# A nanobody against a YdhG-like domain-containing protein

The most distinctive residue of this site is a lysine on a loop of the target, a YdhG-like domain-containing protein. A glycine, another lysine and a serine follow it, and more basic side chains and a patch of aromatic rings complete the surface.

Target sequence: MELQEIQQKLHLLLKSFVPPLRVRKESHEMFEVCGTKPVMQGKQKVDGFYFASVVPKPKDIRFYFFPIYTHPKQFETLSQAMQKCLKGKSCFHFKKMDDALINELSNMVSLGVQLYRKDNLI

Starting nanobody: EVKLVESGGGLVQPGGSLRLSCAASGFDISHYDMGWYRQTPGKQRDLVADIDDDGETDYGDSVKGRFTISRDNTKNTVYLQMNSLKPEDTAVYYCAADPLSGTPEEYWGQGTQVTVSS

The predicted pose of the binder on its target:
């Protein structure tokens, strides 16, 4: 699966959860979704709590996924394939993607949405 | 204030060498992917080299084997050693920092000119 196709699949995945998420940025360089309720994020007032971004890079697609950053214990059982993509605490680097990874991402995003609803962020 | 400041650019003859430095302030590079990009007028910025938080590197095809990226987290600085320089390496070189956690806010330096000409 080529990088452009990976980017498109990640865009479609996040869009499938709008609603209850909201698209905050949508361009070739950045696709970003957030919650729908005004809230404090750190010391800054925001109109929706950050959820995820898709950022294309020359050699991979970066998927920033904030629920793993805020609720790390809820994401401790990632597959070995998914763990190899994770850099730092919440940035996944995808150079290739198969149906198993996209299905696992779908489950991860669904859980993230459930956590945000429980926290009243959507 | 977050800053990335490049230095070490200049004029060099073909076959020569330069060492670029990128000093970061206002944040800790140990939690970032660091990279060098270059741009000629009218073109998009191209990846030259990047180095992740574990020290793994990647290079643009045209510079592989000639350029080496490195990082010194204790000095909060990233380097690009440029050997066997060619006229096509002439460009403005930019340092960039990409976060590996939190939100995807990247940082860029203002650039340093490298000119390879006889």
């Amino acid at each position: 699966m080529e990088l452009q196709e990976i980017q498109q699949k990640l865009h479609l995945l996040l869009k499938s959860f709008v609603p209850p998420l909201r698209v905050r940025k949508e361009s070739h360089e950045m696709f970003e979704v957030c919650g729908t309720k005004p809230v404090m994020q750190g010391k800054q007032k925001v109109d929706g709590f950050y959820f995820a971004s898709v950022v294309p890079k020359p050699k991979d697609i970066r998927f920033y996924f904030f629920p793993i950053y805020t609720h790390p214990k809820q994401f401790e059982t990632l597959s070995q394939a998914m763990q190899k993509c994770l850099k730092g605490k919440s940035c996944f680097h995808f150079k290739k993607m198969d149906d198993a990874l996209i299905n696992e991402l779908s489950n991860m995003v669904s859980l993230g949405v459930q956590l945000y609803r429980k926290d009243n962020l959507i | 204030e977050v800053k990335l400041v490049e230095s070490g650019g200049g004029l060099v003859q073909p076959g020569g060498s330069l060492r670029l430095s990128c000093a970061a302030s206002g944040f800790d590079i140990s939690h970032y992917d660091m990279g060098w990009y270059r741009q000629t007028p009218g073109k998009q910025r191209d990846l030259v080299a990047d180095i992740d938080d574990d020290g793994e590197t990647d290079y643009g095809d045209s510079v592989k084997g000639r350029f080496t990226i490195s990082r010194d987290n204790t000095k909060n600085t990233v380097y690009l050693q440029m050997n066997s320089l060619k006229p096509e390496d002439t460009a403005v070189y930019y340092c960039a920092a990409d976060p590996l956690s939190g939100t995807p806010e990247e940082y860029w330096g203002q650039g340093t000119q490298v000119t390879v000409s006889s």

Numbering runs sequentially along each chain, without an antibody scheme. That lysine, the target's Lys87, began in a salt bridge with Asp52 of the binder's CDR2, while CDR3 followed the target's loop and reached its Tyr50 and Tyr64. All structures and binding outcomes here were computed, not measured. Each variant was built on the best design so far, the reference, and compared with it.

## The edge of CDR2

Where Y59D was made, the binder's predicted affinity was preserved. Its Tyr59 had only grazed the target's Lys59, and aspartate did the same, so the new charge apparently sat too far out to form a useful pair. The starting design remained the reference.

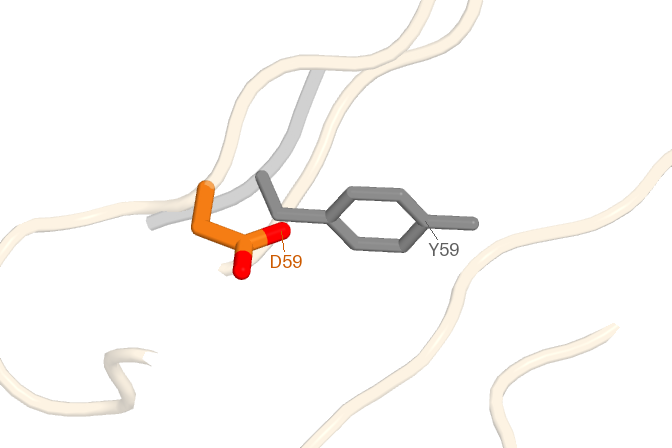
Y59D, with the old side chain gray and the new one orange; target residues, blue in close-ups, are too distant to be drawn here. In every panel, a dashed line is a polar contact in that particular model; the description keeps to bonds found in a majority of the models.

## CDR3 between the loop and the aromatic patch

With G102W, the modelled complex seemed far more loosely bound. The backbone of the binder's Gly102 had hydrogen-bonded to the target's Ser90, and with tryptophan no reliable docking emerged. Glycine fits tight spaces and unusual turns, so either bulk or backbone strain could have been responsible.

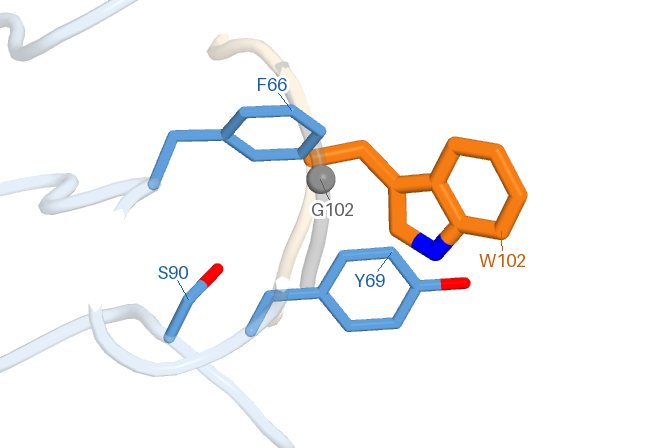
G102W beside the target's Phe66, Tyr69 and Ser90.

Applied to the reference, P99W+L100S+T103F strongly disfavored predicted binding. The binder's Pro99 had rested on the target's Tyr64, Leu100 on its Lys87 loop, and Thr103 on its Tyr50. The variant could not be placed with confidence, and I could not assign the damage to any one swap.

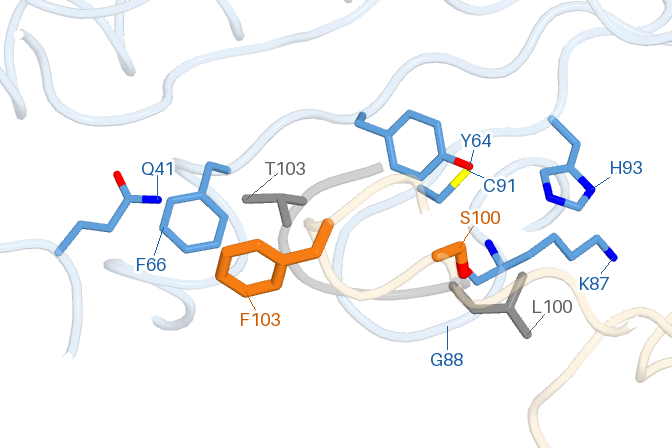
L100S and T103F among target residues including Tyr64, Phe66, Lys87 and Cys91.

My read of the prediction for P104S was probably no real difference in affinity. The binder's Pro104 had nestled against the target's Met30, Tyr50 and Tyr64, whereas serine kept no consistent contact. Nearby, the binder's Leu100 lost its backbone bonds to the target's Lys89, Ser90 and Cys91 but met Gly88, and the binder's Thr103 reached the target's Phe66. The rearrangement may have balanced out, and the swap was not kept.

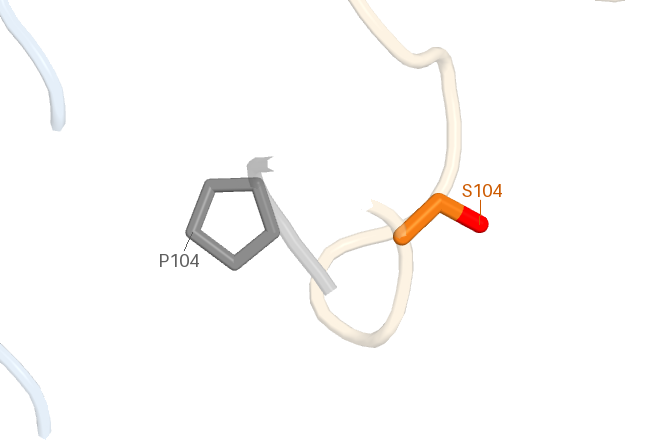
P104S, with the old binder laid onto the new pose and no target residue near enough to draw.

The computed effect of D33Y+L100D+S101L on binding was a large reduction. In the reference, Asp33 of CDR1 paired with the target's Arg62, while the binder's Leu100 and Ser101 held the Lys87 loop. No dependable pose survived. Removing a salt bridge while altering the loop contacts was plausibly too much, though the swaps were not separated.

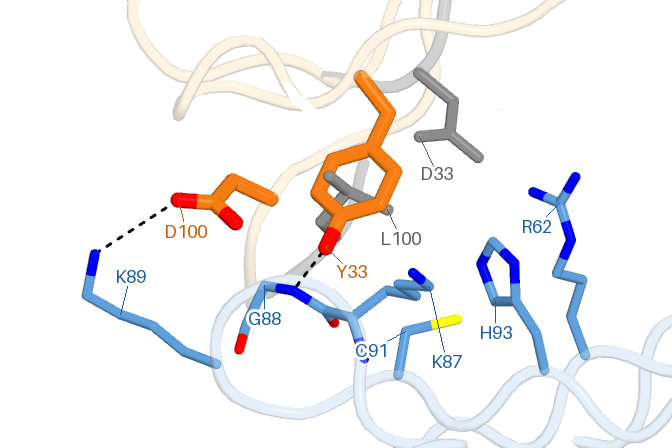
L100D and D33Y with target residues including Arg62, Lys87 and His93.

Per the model, P99S probably boosted affinity for the target, and by a wide margin. Serine gave up proline's packing against the target's Tyr64 but kept the backbone hydrogen bond to it. The gains lay elsewhere: the binder's Asp52 settled against the target's Lys87, Asp53 bonded to the backbone of the target's Gly88, and Leu100 met the target's Cys91. I suspect that releasing proline's ring constraint let both CDRs seat better. This variant became the reference.

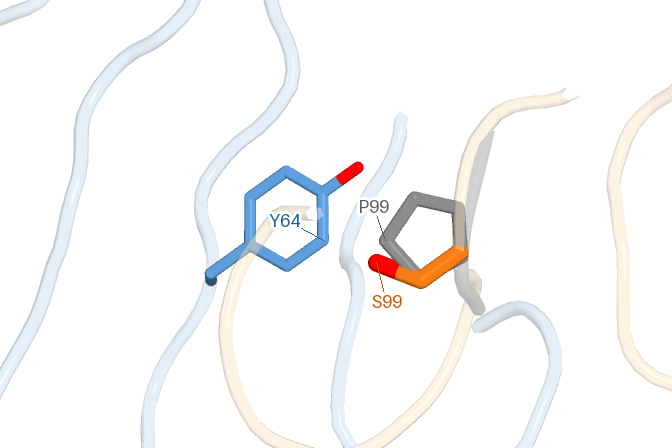
P99S next to the target's Tyr64.

Where L100D was made, predicted affinity fell steeply. Like leucine, aspartate lay against the target's Lys87, and it added a hydrogen bond to His93, but it lost the packing with Cys91 and the backbone bond to Ser90. Farther off, the binder's Asp61 lost its salt bridge to the target's Lys59, which instead bonded to the backbone of the binder's Tyr59. Partly burying a carboxylate likely cost more than the new bonds repaid.

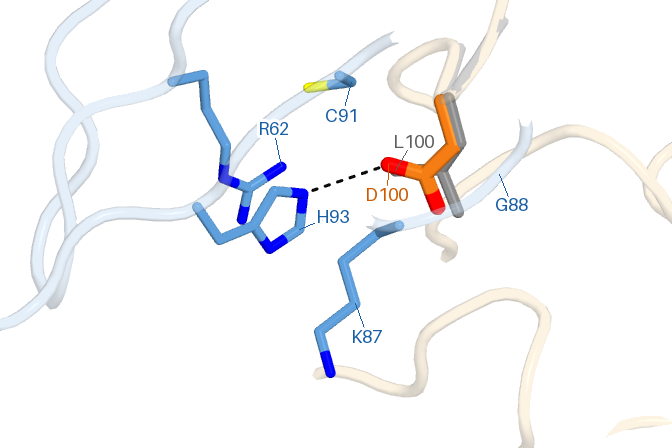
L100D amid the target's Arg62, Lys87, Gly88, Cys91 and His93.

With E106P, the predicted complex seemed much more loosely bound. The binder's Glu106 had formed a salt bridge with the target's Lys57, and the variant found no convincing placement. Proline both removes the charge and restricts the backbone, and either could have mattered.

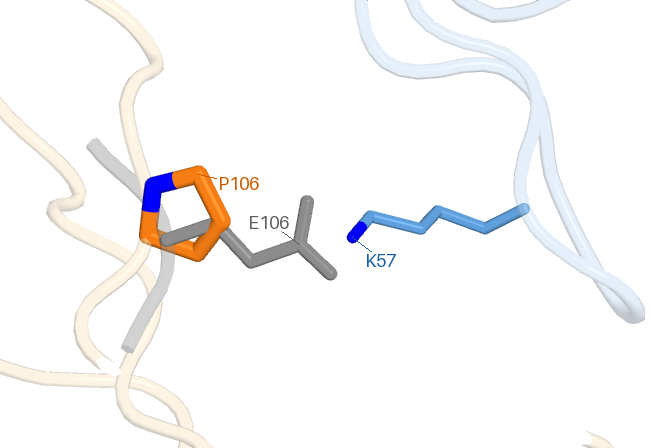
E106P near the target's Lys57.

Applied to the reference, S101F heavily disfavored binding in the model. The binder's Ser101 had fitted against the target's Tyr69 and Lys89, hydrogen-bonding to the lysine's backbone. Phenylalanine merely brushed the target, and the binder's neighboring Leu100 lost its backbone bonds to the target's Ser90 and Cys91. A large ring with no hydrogen-bonding group seemed to unseat this stretch.

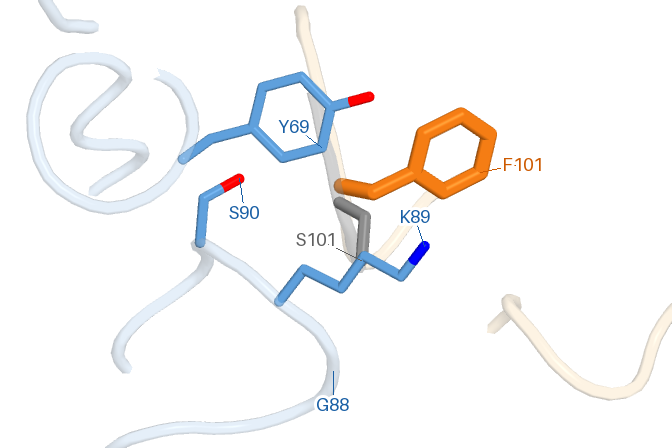
S101F beside the target's Tyr69, Gly88, Lys89 and Ser90.

I read L100Y as probably a large loss in predicted affinity. Tyrosine leaned on the target's Lys87 and His93, but of leucine's backbone bonds it kept only the one to Cys91. The binder's Asp53, Glu56 and Asp61 also lost polar contacts. Taken with the aspartate result, this suggested a niche suited to a medium-sized aliphatic side chain.

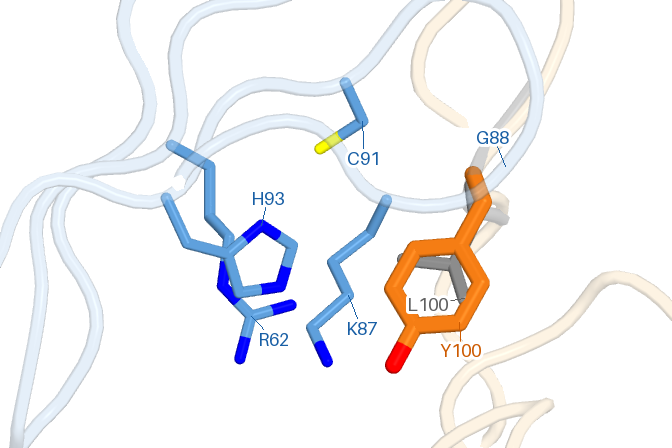
L100Y with the target's Arg62, Lys87, Gly88, Cys91 and His93.

## CDR2 and CDR3 across the site

The modelled effect of E56W+T103F+P104V on binding was a severe reduction. The binder's Glu56 had paired with the target's Lys87, while Thr103 and Pro104 covered the patch around the target's Tyr50. These hydrophobic replacements yielded no trustworthy complex, so I could not distinguish lost charge from poor fit.

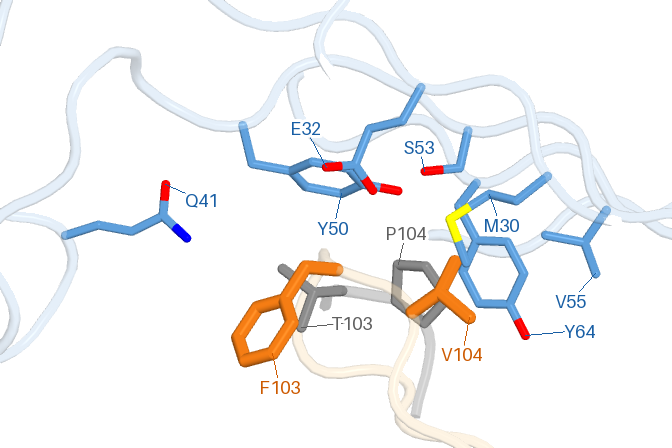
P104V and T103F facing target residues including Met30, Tyr50 and Tyr64.

Per the model, S99N probably raised affinity for the target. Asparagine kept the same backbone bond to the target's Tyr64. The binder's Thr103 gained contact with the target's Phe66, while its Ser101 and Pro104 left the target's Tyr69 and Ser53, respectively. That exchange did not obviously explain the gain. Asn99 was carried into the new reference.

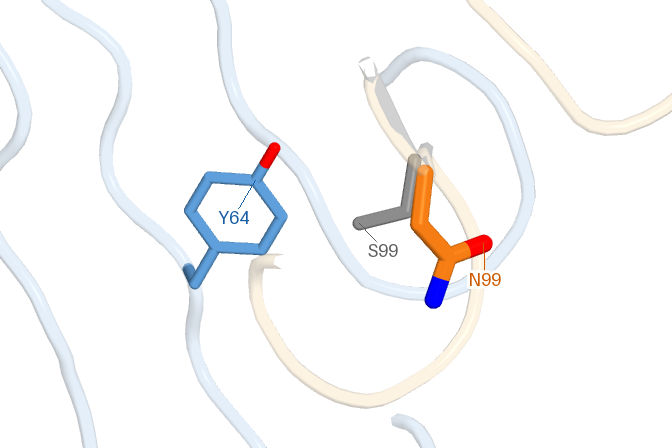
S99N next to the target's Tyr64.

Where D53W+D54W+N99S was made, computed affinity dropped sharply. The binder's Asp53 had bonded to the backbone of the target's Gly88, and Asp54 had paired with the target's Lys87; afterward there was no credible pose. Since Ser99 had docked well before, I suspected the tryptophans most, although this variant did not isolate them.

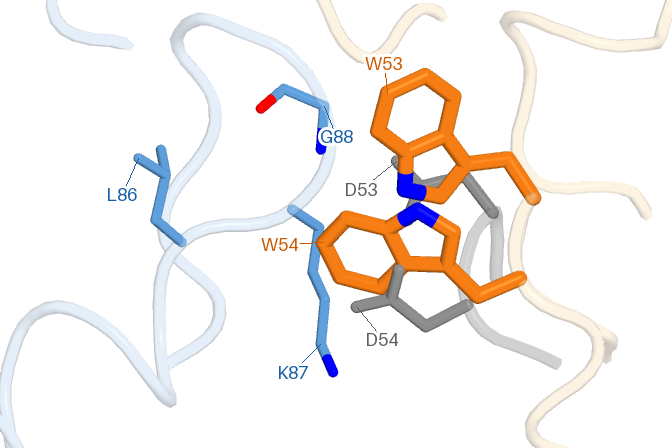
D53W and D54W by the target's Leu86, Lys87 and Gly88.

With D52S+E56D+S101D, the modelled complex seemed more tightly bound. The binder's Ser52 still touched the target's Lys87, though without the old salt bridge, and the shorter Asp56 preserved its own. The binder's Asp101 retained serine's contacts with the target's Lys89. Elsewhere, the binder's Asp54 closed in on Lys87, while its Leu47 lost contact with the target's Lys59 and its Leu100 lost the backbone bond to the target's Cys91. Spreading negative charge toward Lys89 may have helped, but the credit belonged to the whole set, which became the reference.

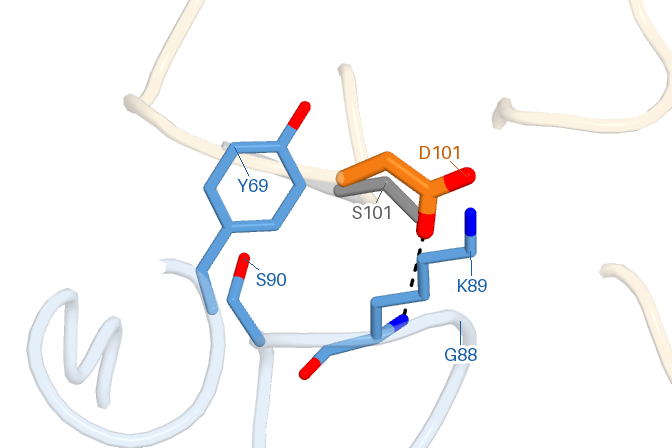
S101D beside the target's Tyr69, Gly88, Lys89 and Ser90.

Applied to that reference, D54W disfavored predicted binding. The binder's Asp54 had both lain against the target's Lys87 and paired with its charge, whereas tryptophan only skimmed Leu86 and Lys87. The added surface apparently could not replace the salt bridge.

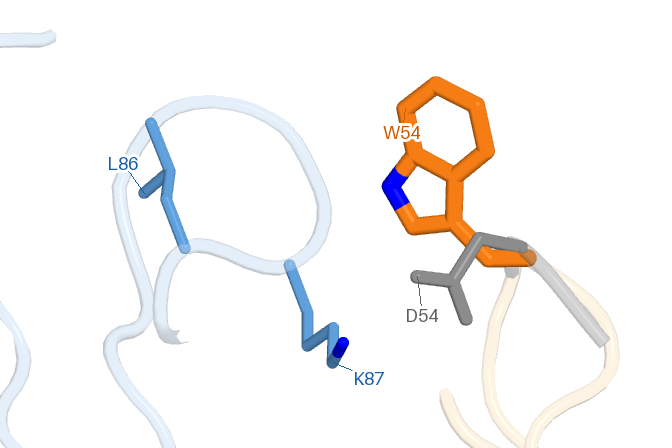
D54W near the target's Leu86 and Lys87.

My read on P104I was probably a loss in computed affinity. Isoleucine kept proline's contacts with the target's Met30 and Tyr64 but lost Tyr50. That alone was a weak explanation, because serine had shed all of these without penalty in the starting design. A bulky, branched side chain may have fitted the turn poorly, or the intervening swaps may have made it less forgiving.

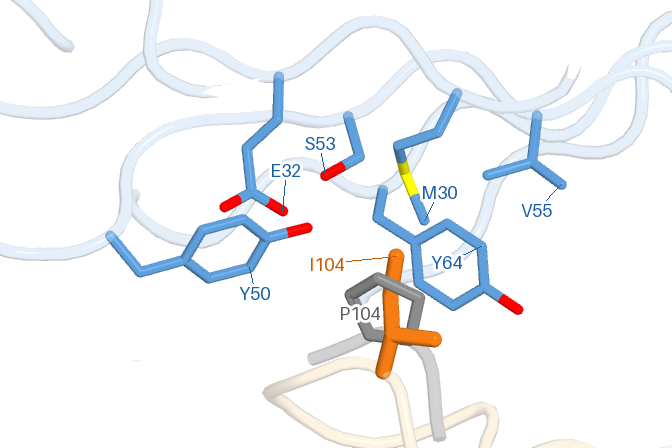
P104I among target residues including Met30, Tyr50 and Tyr64.

## The whole interface

The best design carried D52S+E56D+P99N+S101D. It had a confidently modelled interface and was predicted to bind far better than the start.

Final nanobody: EVKLVESGGGLVQPGGSLRLSCAASGFDISHYDMGWYRQTPGKQRDLVADISDDGDTDYGDSVKGRFTISRDNTKNTVYLQMNSLKPEDTAVYYCAADNLDGTPEEYWGQGTQVTVSS

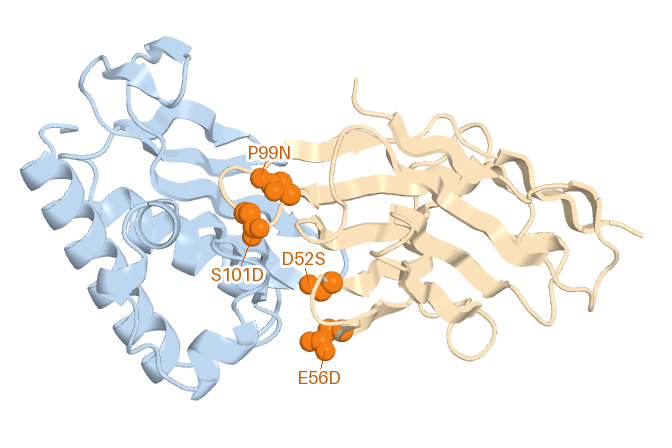
The final complex, with the target pale blue, the binder pale orange and the side chains that differ from the start as orange spheres.

The predictions favored an acidic binder for this basic site. In the final model, the binder's Asp54 and Asp56 paired with the target's Lys87, and Asp53 held the backbone of the target's Gly88. The target's Arg62 was met by the binder's Asp33 and Asp50, its Lys57 by Asp98, its Lys59 by Asp61 and its Lys95 by Asp58, though most of these pairs were never tested alone.

In CDR3, the predictions favored a compact segment lying along the target's loop: asparagine or, less so, serine in place of proline at 99, leucine at 100, a small polar or acidic residue at 101, and glycine at 102. Position 104 accepted proline or, in the starting design, serine, but fared worse with isoleucine. The changes to avoid were aspartate or tyrosine at 100, proline at 106, and large aromatics at 54, 101 or 102, where small residues already made polar contacts with the loop.